Q: A phenylalanine sits among leucines in a helical stretch of our target, a DUF1858 domain-containing protein from a Nitrospirota bacterium. The binder is a nanobody, numbered sequentially along its chain.

The target sequence is: MLKKMKKEDINPDTKISALLQEHPELMDFFLSLGLCGCEYGHDPSLGWPLWRAAKEKNLQVKELIEEIKKRLP

The starting nanobody is: QVQLQESGGGLVQAGGSLRLSCAASGNPDDLSLMGWYRQAPGKEREFVAAILWRGSAAYADSVKGRFTISRDNAKNTVYLQMNSLKPEDTAVYYCASGARSYWGQGTQVTVSS

What kind of evidence do we have?

A: Every structure and binding effect here is computed, and none is measured. The starting nanobody has no reliably predicted placement on the target.

Q: I can only afford candidates predicted to bind better. Does A58R with R100L qualify?

A: It doesn't; predicted binding goes down. The pair adds a positive charge in CDR2 and removes one from CDR3. Neither design docks convincingly, so contacts cannot explain the drop. The starting sequence remains the running best.

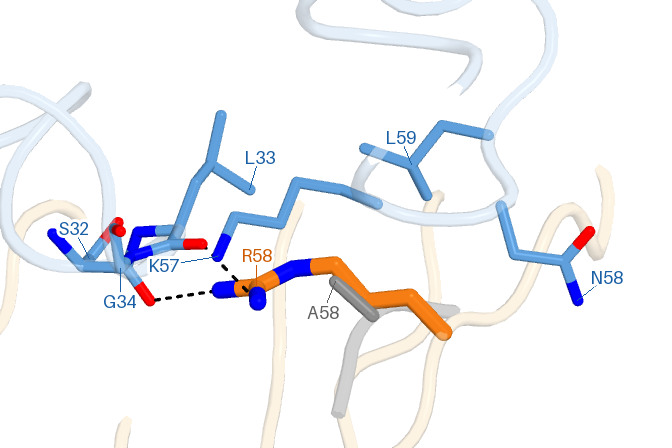
A58R near target L33, K57 and L59, with the old side chain gray, the new one orange and target residues blue. Throughout, dashed lines are the polar contacts of just the one model drawn; some don't hold up in repeat predictions, and the text doesn't count them.

Q: Determine whether predicted binding rises after S56N.

A: No, it falls. This CDR2 substitution trades a small hydroxyl for a larger amide. The placement stays uncertain, leaving no dependable contacts to interpret, and S56 is kept.

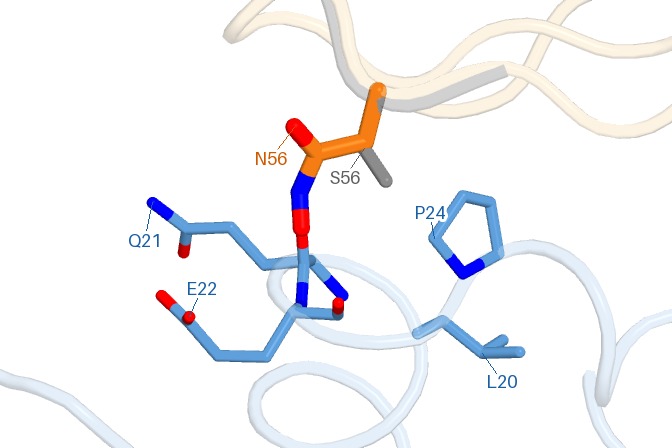
S56N near target L20, Q21, E22 and P24, with the old binder laid onto the new pose.

Q: Tell me plainly whether R100T helps or harms.

A: It harms predicted binding. A short, neutral threonine replaces the long, charged arginine in CDR3, but there is still no trustworthy complex to show why that matters. The starting sequence stands.

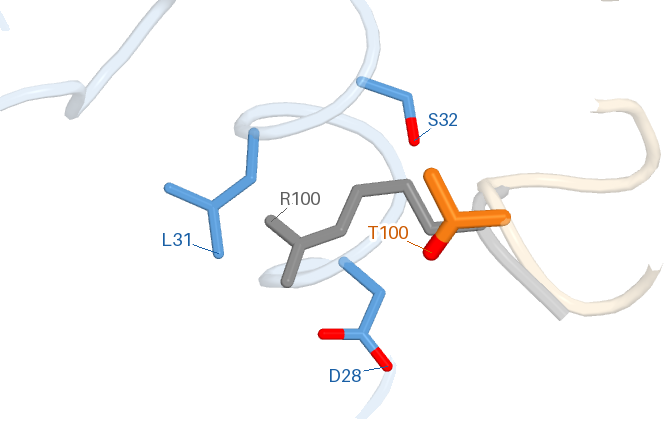
R100T with target D28, L31 and S32.

Q: Does L33P, in the nanobody's CDR1, earn a place in the budget?

A: It does; predicted binding goes up sharply. A well-defined complex appears, with the proline resting against target F29 and L33. Its compact, nonpolar ring suits that hydrophobic patch, and because proline restricts the backbone, it may also hold CDR1 in a useful shape. This becomes the running best.

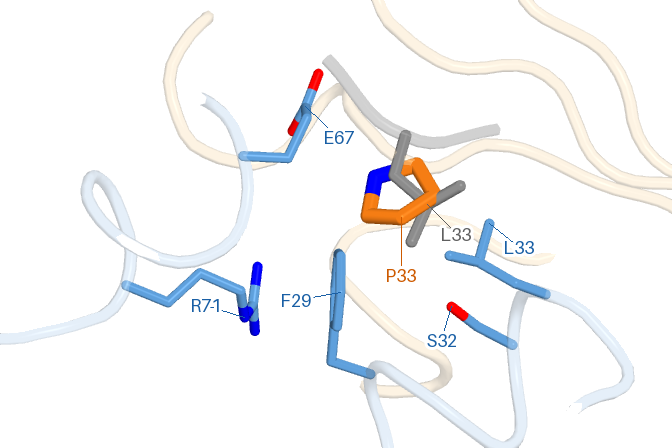
L33P with target F29, S32, L33, E67 and R71.

Q: Is binding expected to rise after P33L together with R100Q?

A: No, it is expected to fall. The restored leucine still touches target F29, but meets target S32 in place of target L33. Where R100 lies against target L31 and S32, glutamine keeps only S32, adding a hydrogen bond to it.

Nanobody Y37 shifts its hydrogen bond from the backbone of target L31 to that of S32, and the backbones of nanobody W53 and G55 lose their bonds to target E67 and E63. The interface seems to loosen, though either substitution could be responsible. Both are dropped.

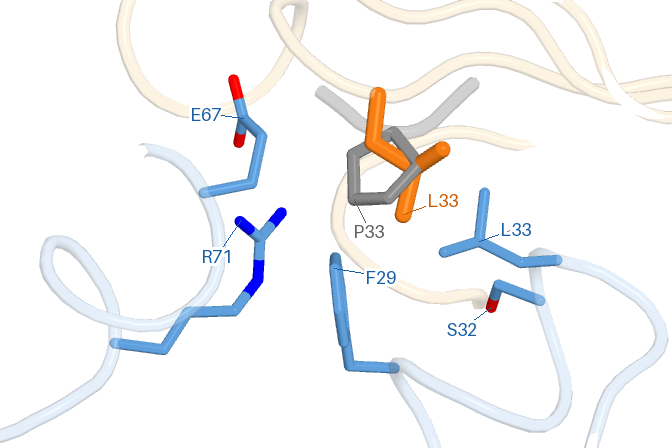
P33L with target F29, S32, L33, E67 and R71.

Q: Does S56T help or harm?

A: It harms predicted binding badly. In the running best, S56 sits against target L59 and hydrogen-bonds to the backbone of target Q60, while both its side chain and backbone bond to target E63. Threonine keeps the hydroxyl, yet the complex is no longer reliably placed. The likely reason is a niche too tight for an extra methyl group. Serine stays.

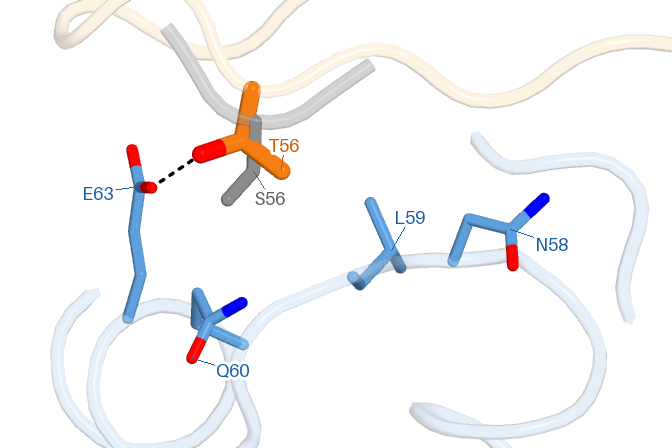
S56T with target N58, L59, Q60 and E63.

Q: Would L52F with S56V qualify for the budget?

A: It wouldn't; predicted binding drops steeply, and the docking becomes uncertain. In the running best, CDR2's L52 nestles against target L33, E63 and E67. Phenylalanine is bulkier there, while valine at 56 is branched and has no hydroxyl for serine's bonds. Either could spoil the fit, and neither is kept.

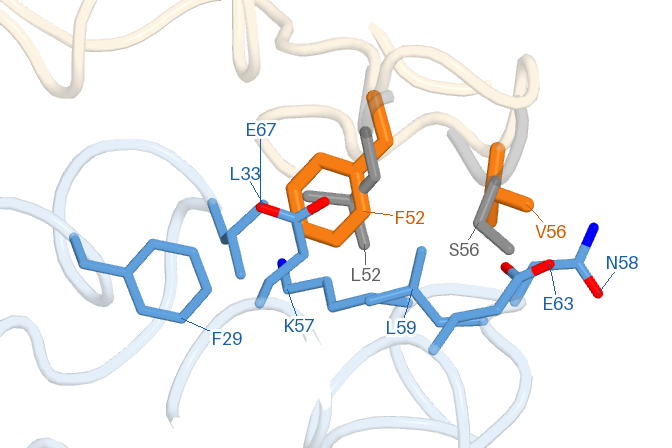
L52F and S56V with target L33, L59, E63 and E67.

Q: Determine whether binding rises after L52M with S56Y.

A: No, it is predicted to fall a long way, again without a credible placement. Methionine is a flexible stand-in for leucine, but tyrosine puts a large ring where serine fits beside target L59, Q60 and E63. Crowding at 56 would agree with the threonine result, although methionine's share is unknown. The running best is unchanged.

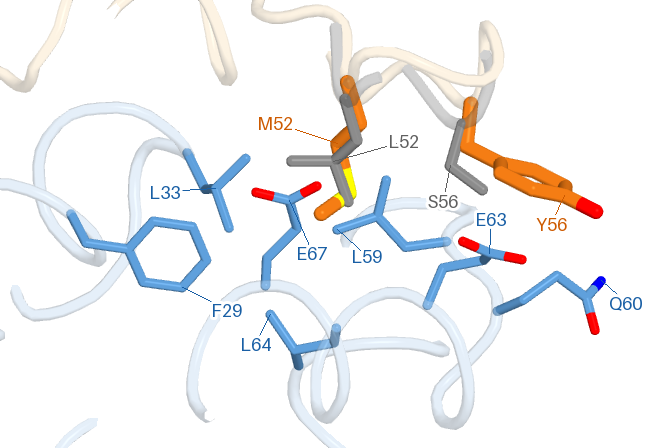
L52M and S56Y with target L33, L59, Q60, E63 and E67.

Q: Plainly, is A99R a help or a harm?

A: A large harm, by prediction. In CDR3, A99 rests on target F29. Arginine keeps that contact and reaches target D28 and R71, bringing its positive charge close to R71's. The backbone hydrogen bonds from nanobody G98 to target R71 and from G55 to target E63 disappear. Bulk and charge repulsion plausibly outweigh the added contact, so alanine stays.

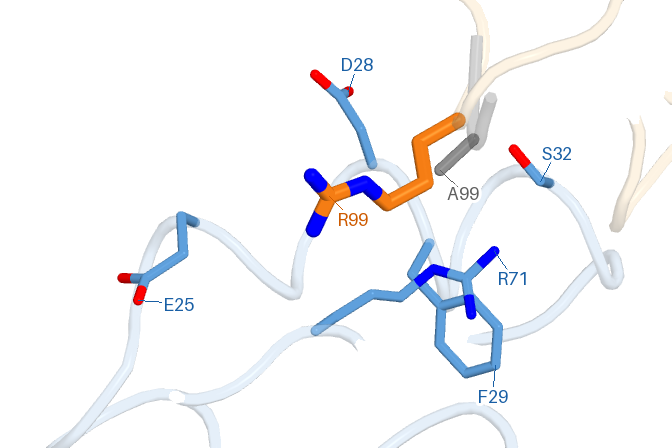
A99R with target D28, F29 and R71.

Q: Is W53Y with Y59I worth the budget?

A: It is; predicted binding goes up. Both lie in CDR2. Position 53 bonds to target E67 through its backbone, and tyrosine preserves that. Y59 only grazes target K57, and isoleucine makes no lasting contact. Nanobody F47 loses its contact with target S32, and the R54 and G55 backbones lose their bonds to target E63.

These contacts don't explain the gain, and neither substitution can be credited alone. Both enter the running best.

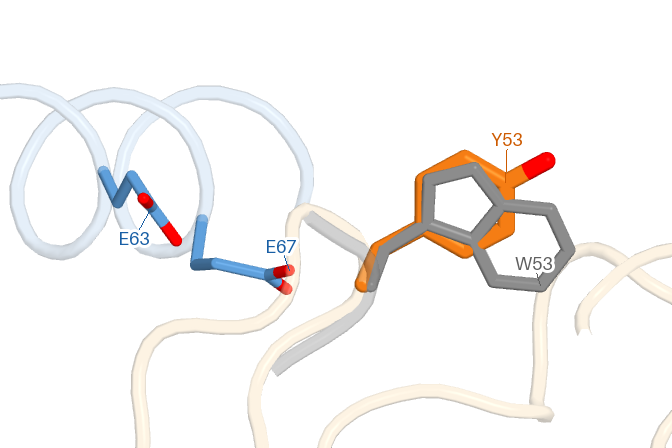
W53Y with target E63 and E67.

Q: Does predicted binding rise after L52G?

A: No, it falls heavily. L52 now lies against target L33, L59, E63 and E67, bridging hydrophobic side chains and the glutamate-bearing helix. Glycine removes that side chain and frees the backbone, and no dependable placement survives. Leucine appears to fill a central space in the interface, and it is retained.

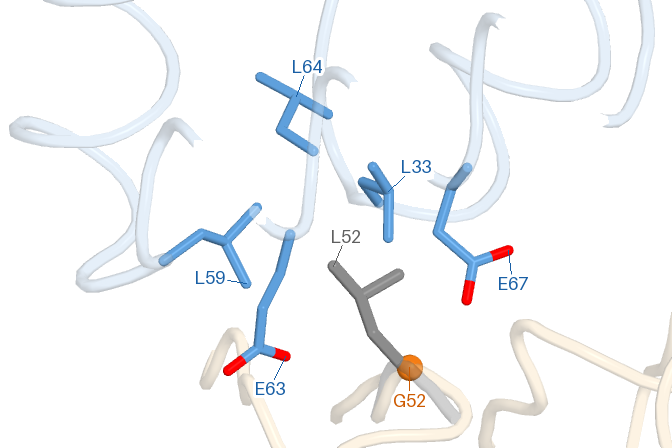
L52G with target L33, L59, E63 and E67, the variant laid onto the earlier design's pose.

Q: Tell me whether A99L with R100M helps or harms.

A: It harms predicted binding severely. Like arginine earlier, leucine at 99 extends beyond target F29 to D28 and R71. Methionine at 100 keeps target L31 and S32 and adds D28, but gives up the salt bridge R100 makes with target E39.

Nanobody Y37 gains a bond to the backbone of target S32, and the R54 backbone gains one to target E63. However, Y53 loses its bond to target E67, and R54 comes away from target E66. Too much bulk at 99 would fit both candidates altered there, though methionine may contribute. Neither substitution is carried forward.

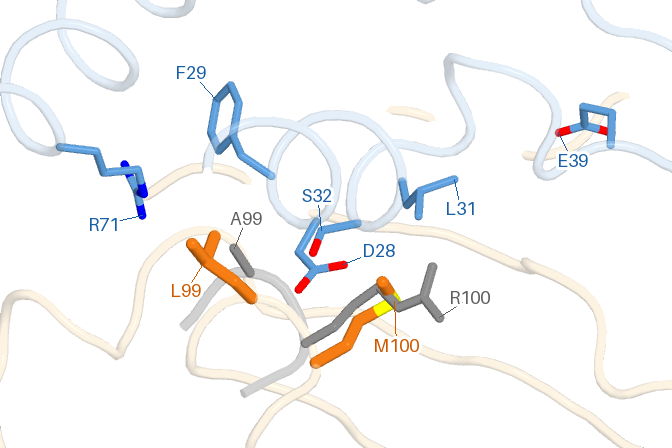
R100M and A99L with target D28, F29, L31, S32, E39 and R71.

Q: On my budget, does Y53D qualify?

A: It doesn't; predicted binding goes down. Aspartate forms a salt bridge with target K70, but sits near the like-charged target E67, and the backbone bond to E67 is gone. Nanobody R100 gains a salt bridge with target D28, and R54 a backbone bond to target E63. Those gains apparently cannot offset placing an acid beside an acidic helix face. Tyrosine stays.

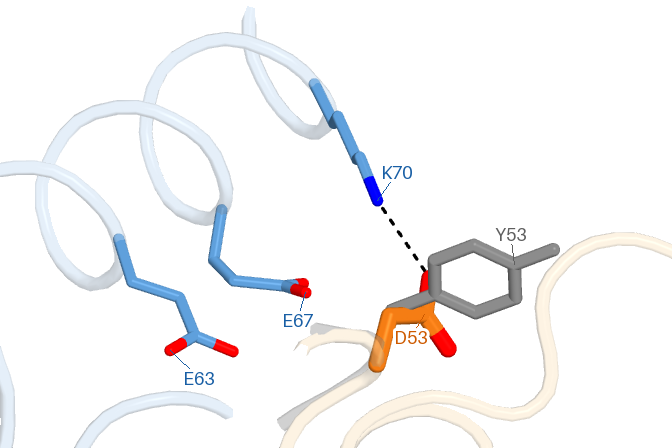
Y53D with target E63, E67 and K70.

Q: Determine whether predicted binding rises after G55L.

A: No, it falls sharply. Glycine and leucine alike only brush target E63. The differences are next door: the R54 backbone gains a bond to target E63, but R54 leaves target E66 and Y53 loses its bond to target E67. Glycine allows backbone angles that leucine disfavors, so the CDR2 turn may depend on it. G55 is kept.

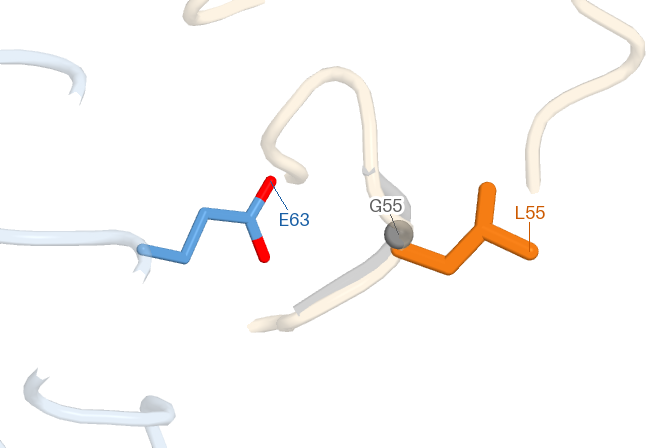
G55L with target E63.

Q: Does R100L on its own help or harm?

A: It helps predicted binding. Leucine keeps the contacts with target L31 and S32 while giving up the salt bridge to target E39. In the framework, Y37 moves its hydrogen bond from the backbone of target L31 to that of S32, and both Y37 and F47 now press against S32.

A shorter, nonpolar side chain may let this face settle more snugly. The same substitution fares worse when paired with A58R in the starting sequence, so context matters. Here it joins the running best.

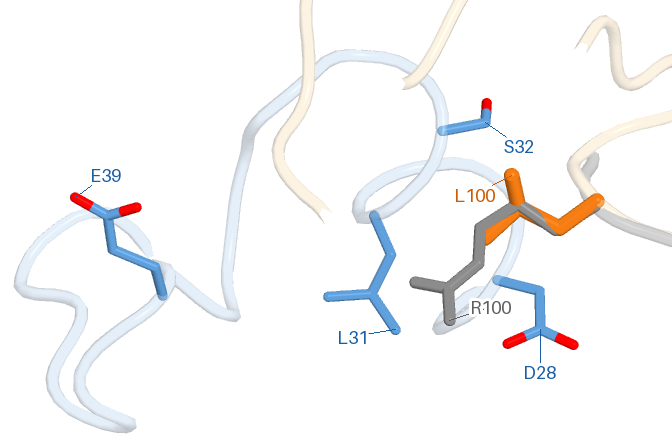
R100L with target D28, L31, S32 and E39.

Q: Should any budget go to A58H?

A: No; predicted binding goes down. A58 fits against target K57 and L59. Histidine keeps both, reaches target G34 and hydrogen-bonds to the backbone of target L33, while nanobody R54 gains a backbone bond to target E63.

But L52 loses contact with target L59, S56 no longer sits against target E63, and nanobody D30 comes close to the like-charged target E67. The larger ring probably nudges its neighbors out of place. Alanine stays.

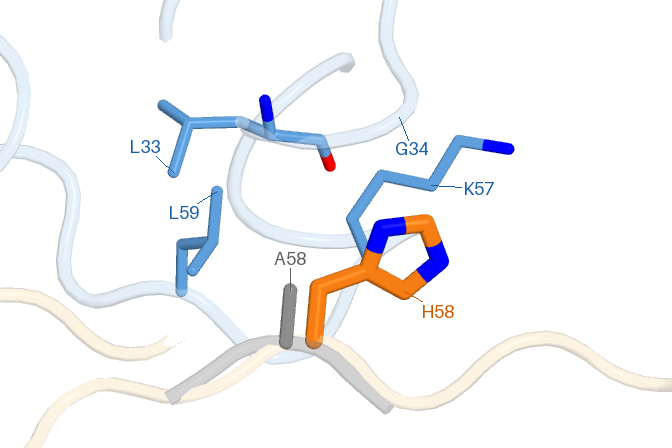
A58H with target L33, G34, K57 and L59.

Q: Which design is best overall?

A: The one carrying L33P, W53Y, Y59I and R100L. It is predicted to bind far better than the starting nanobody, with a confidently modelled interface.

Its sequence is: QVQLQESGGGLVQAGGSLRLSCAASGNPDDLSPMGWYRQAPGKEREFVAAILYRGSAAIADSVKGRFTISRDNAKNTVYLQMNSLKPEDTAVYYCASGALSYWGQGTQVTVSS

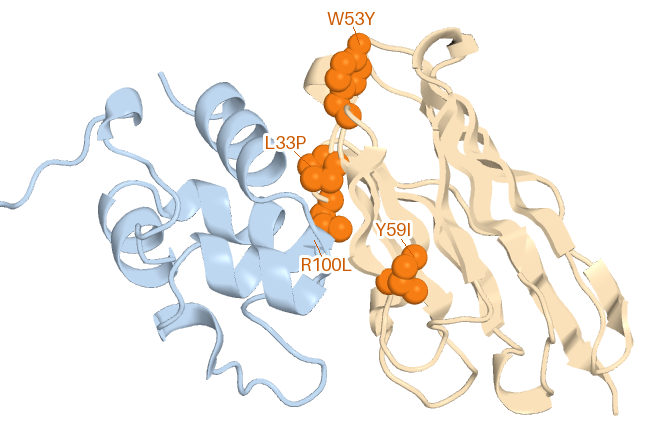
The whole final complex, with the target pale blue, the binder pale orange and the side chains that differ from the start as orange spheres.

Q: What does this target want from a binder?

A: The predictions favor close-fitting nonpolar cover for target F29, L31, L33 and L59. The nanobody supplies it with proline at 33, leucines at 52 and 100, and alanines at 50, 58 and 99. Its framework aromatics, Y37 and F47, close around target S32.

Polar contacts border that patch. Nanobody S56 bonds to target Q60 and E63, and the Y53 backbone bonds to target E67. Nanobody S32 bonds to target E67 and R71, while nanobody D29 and R54 form salt bridges with target K70 and E66, respectively.

The predictions favor keeping glycine at 55, serine at 56 and small residues at 58 and 99. They disfavor removing the side chain at 52, putting an acid at 53 near target E67, or putting a positive charge at 99 near target R71. Above all, they favor preserving the fit of neighboring residues over reaching for extra contacts.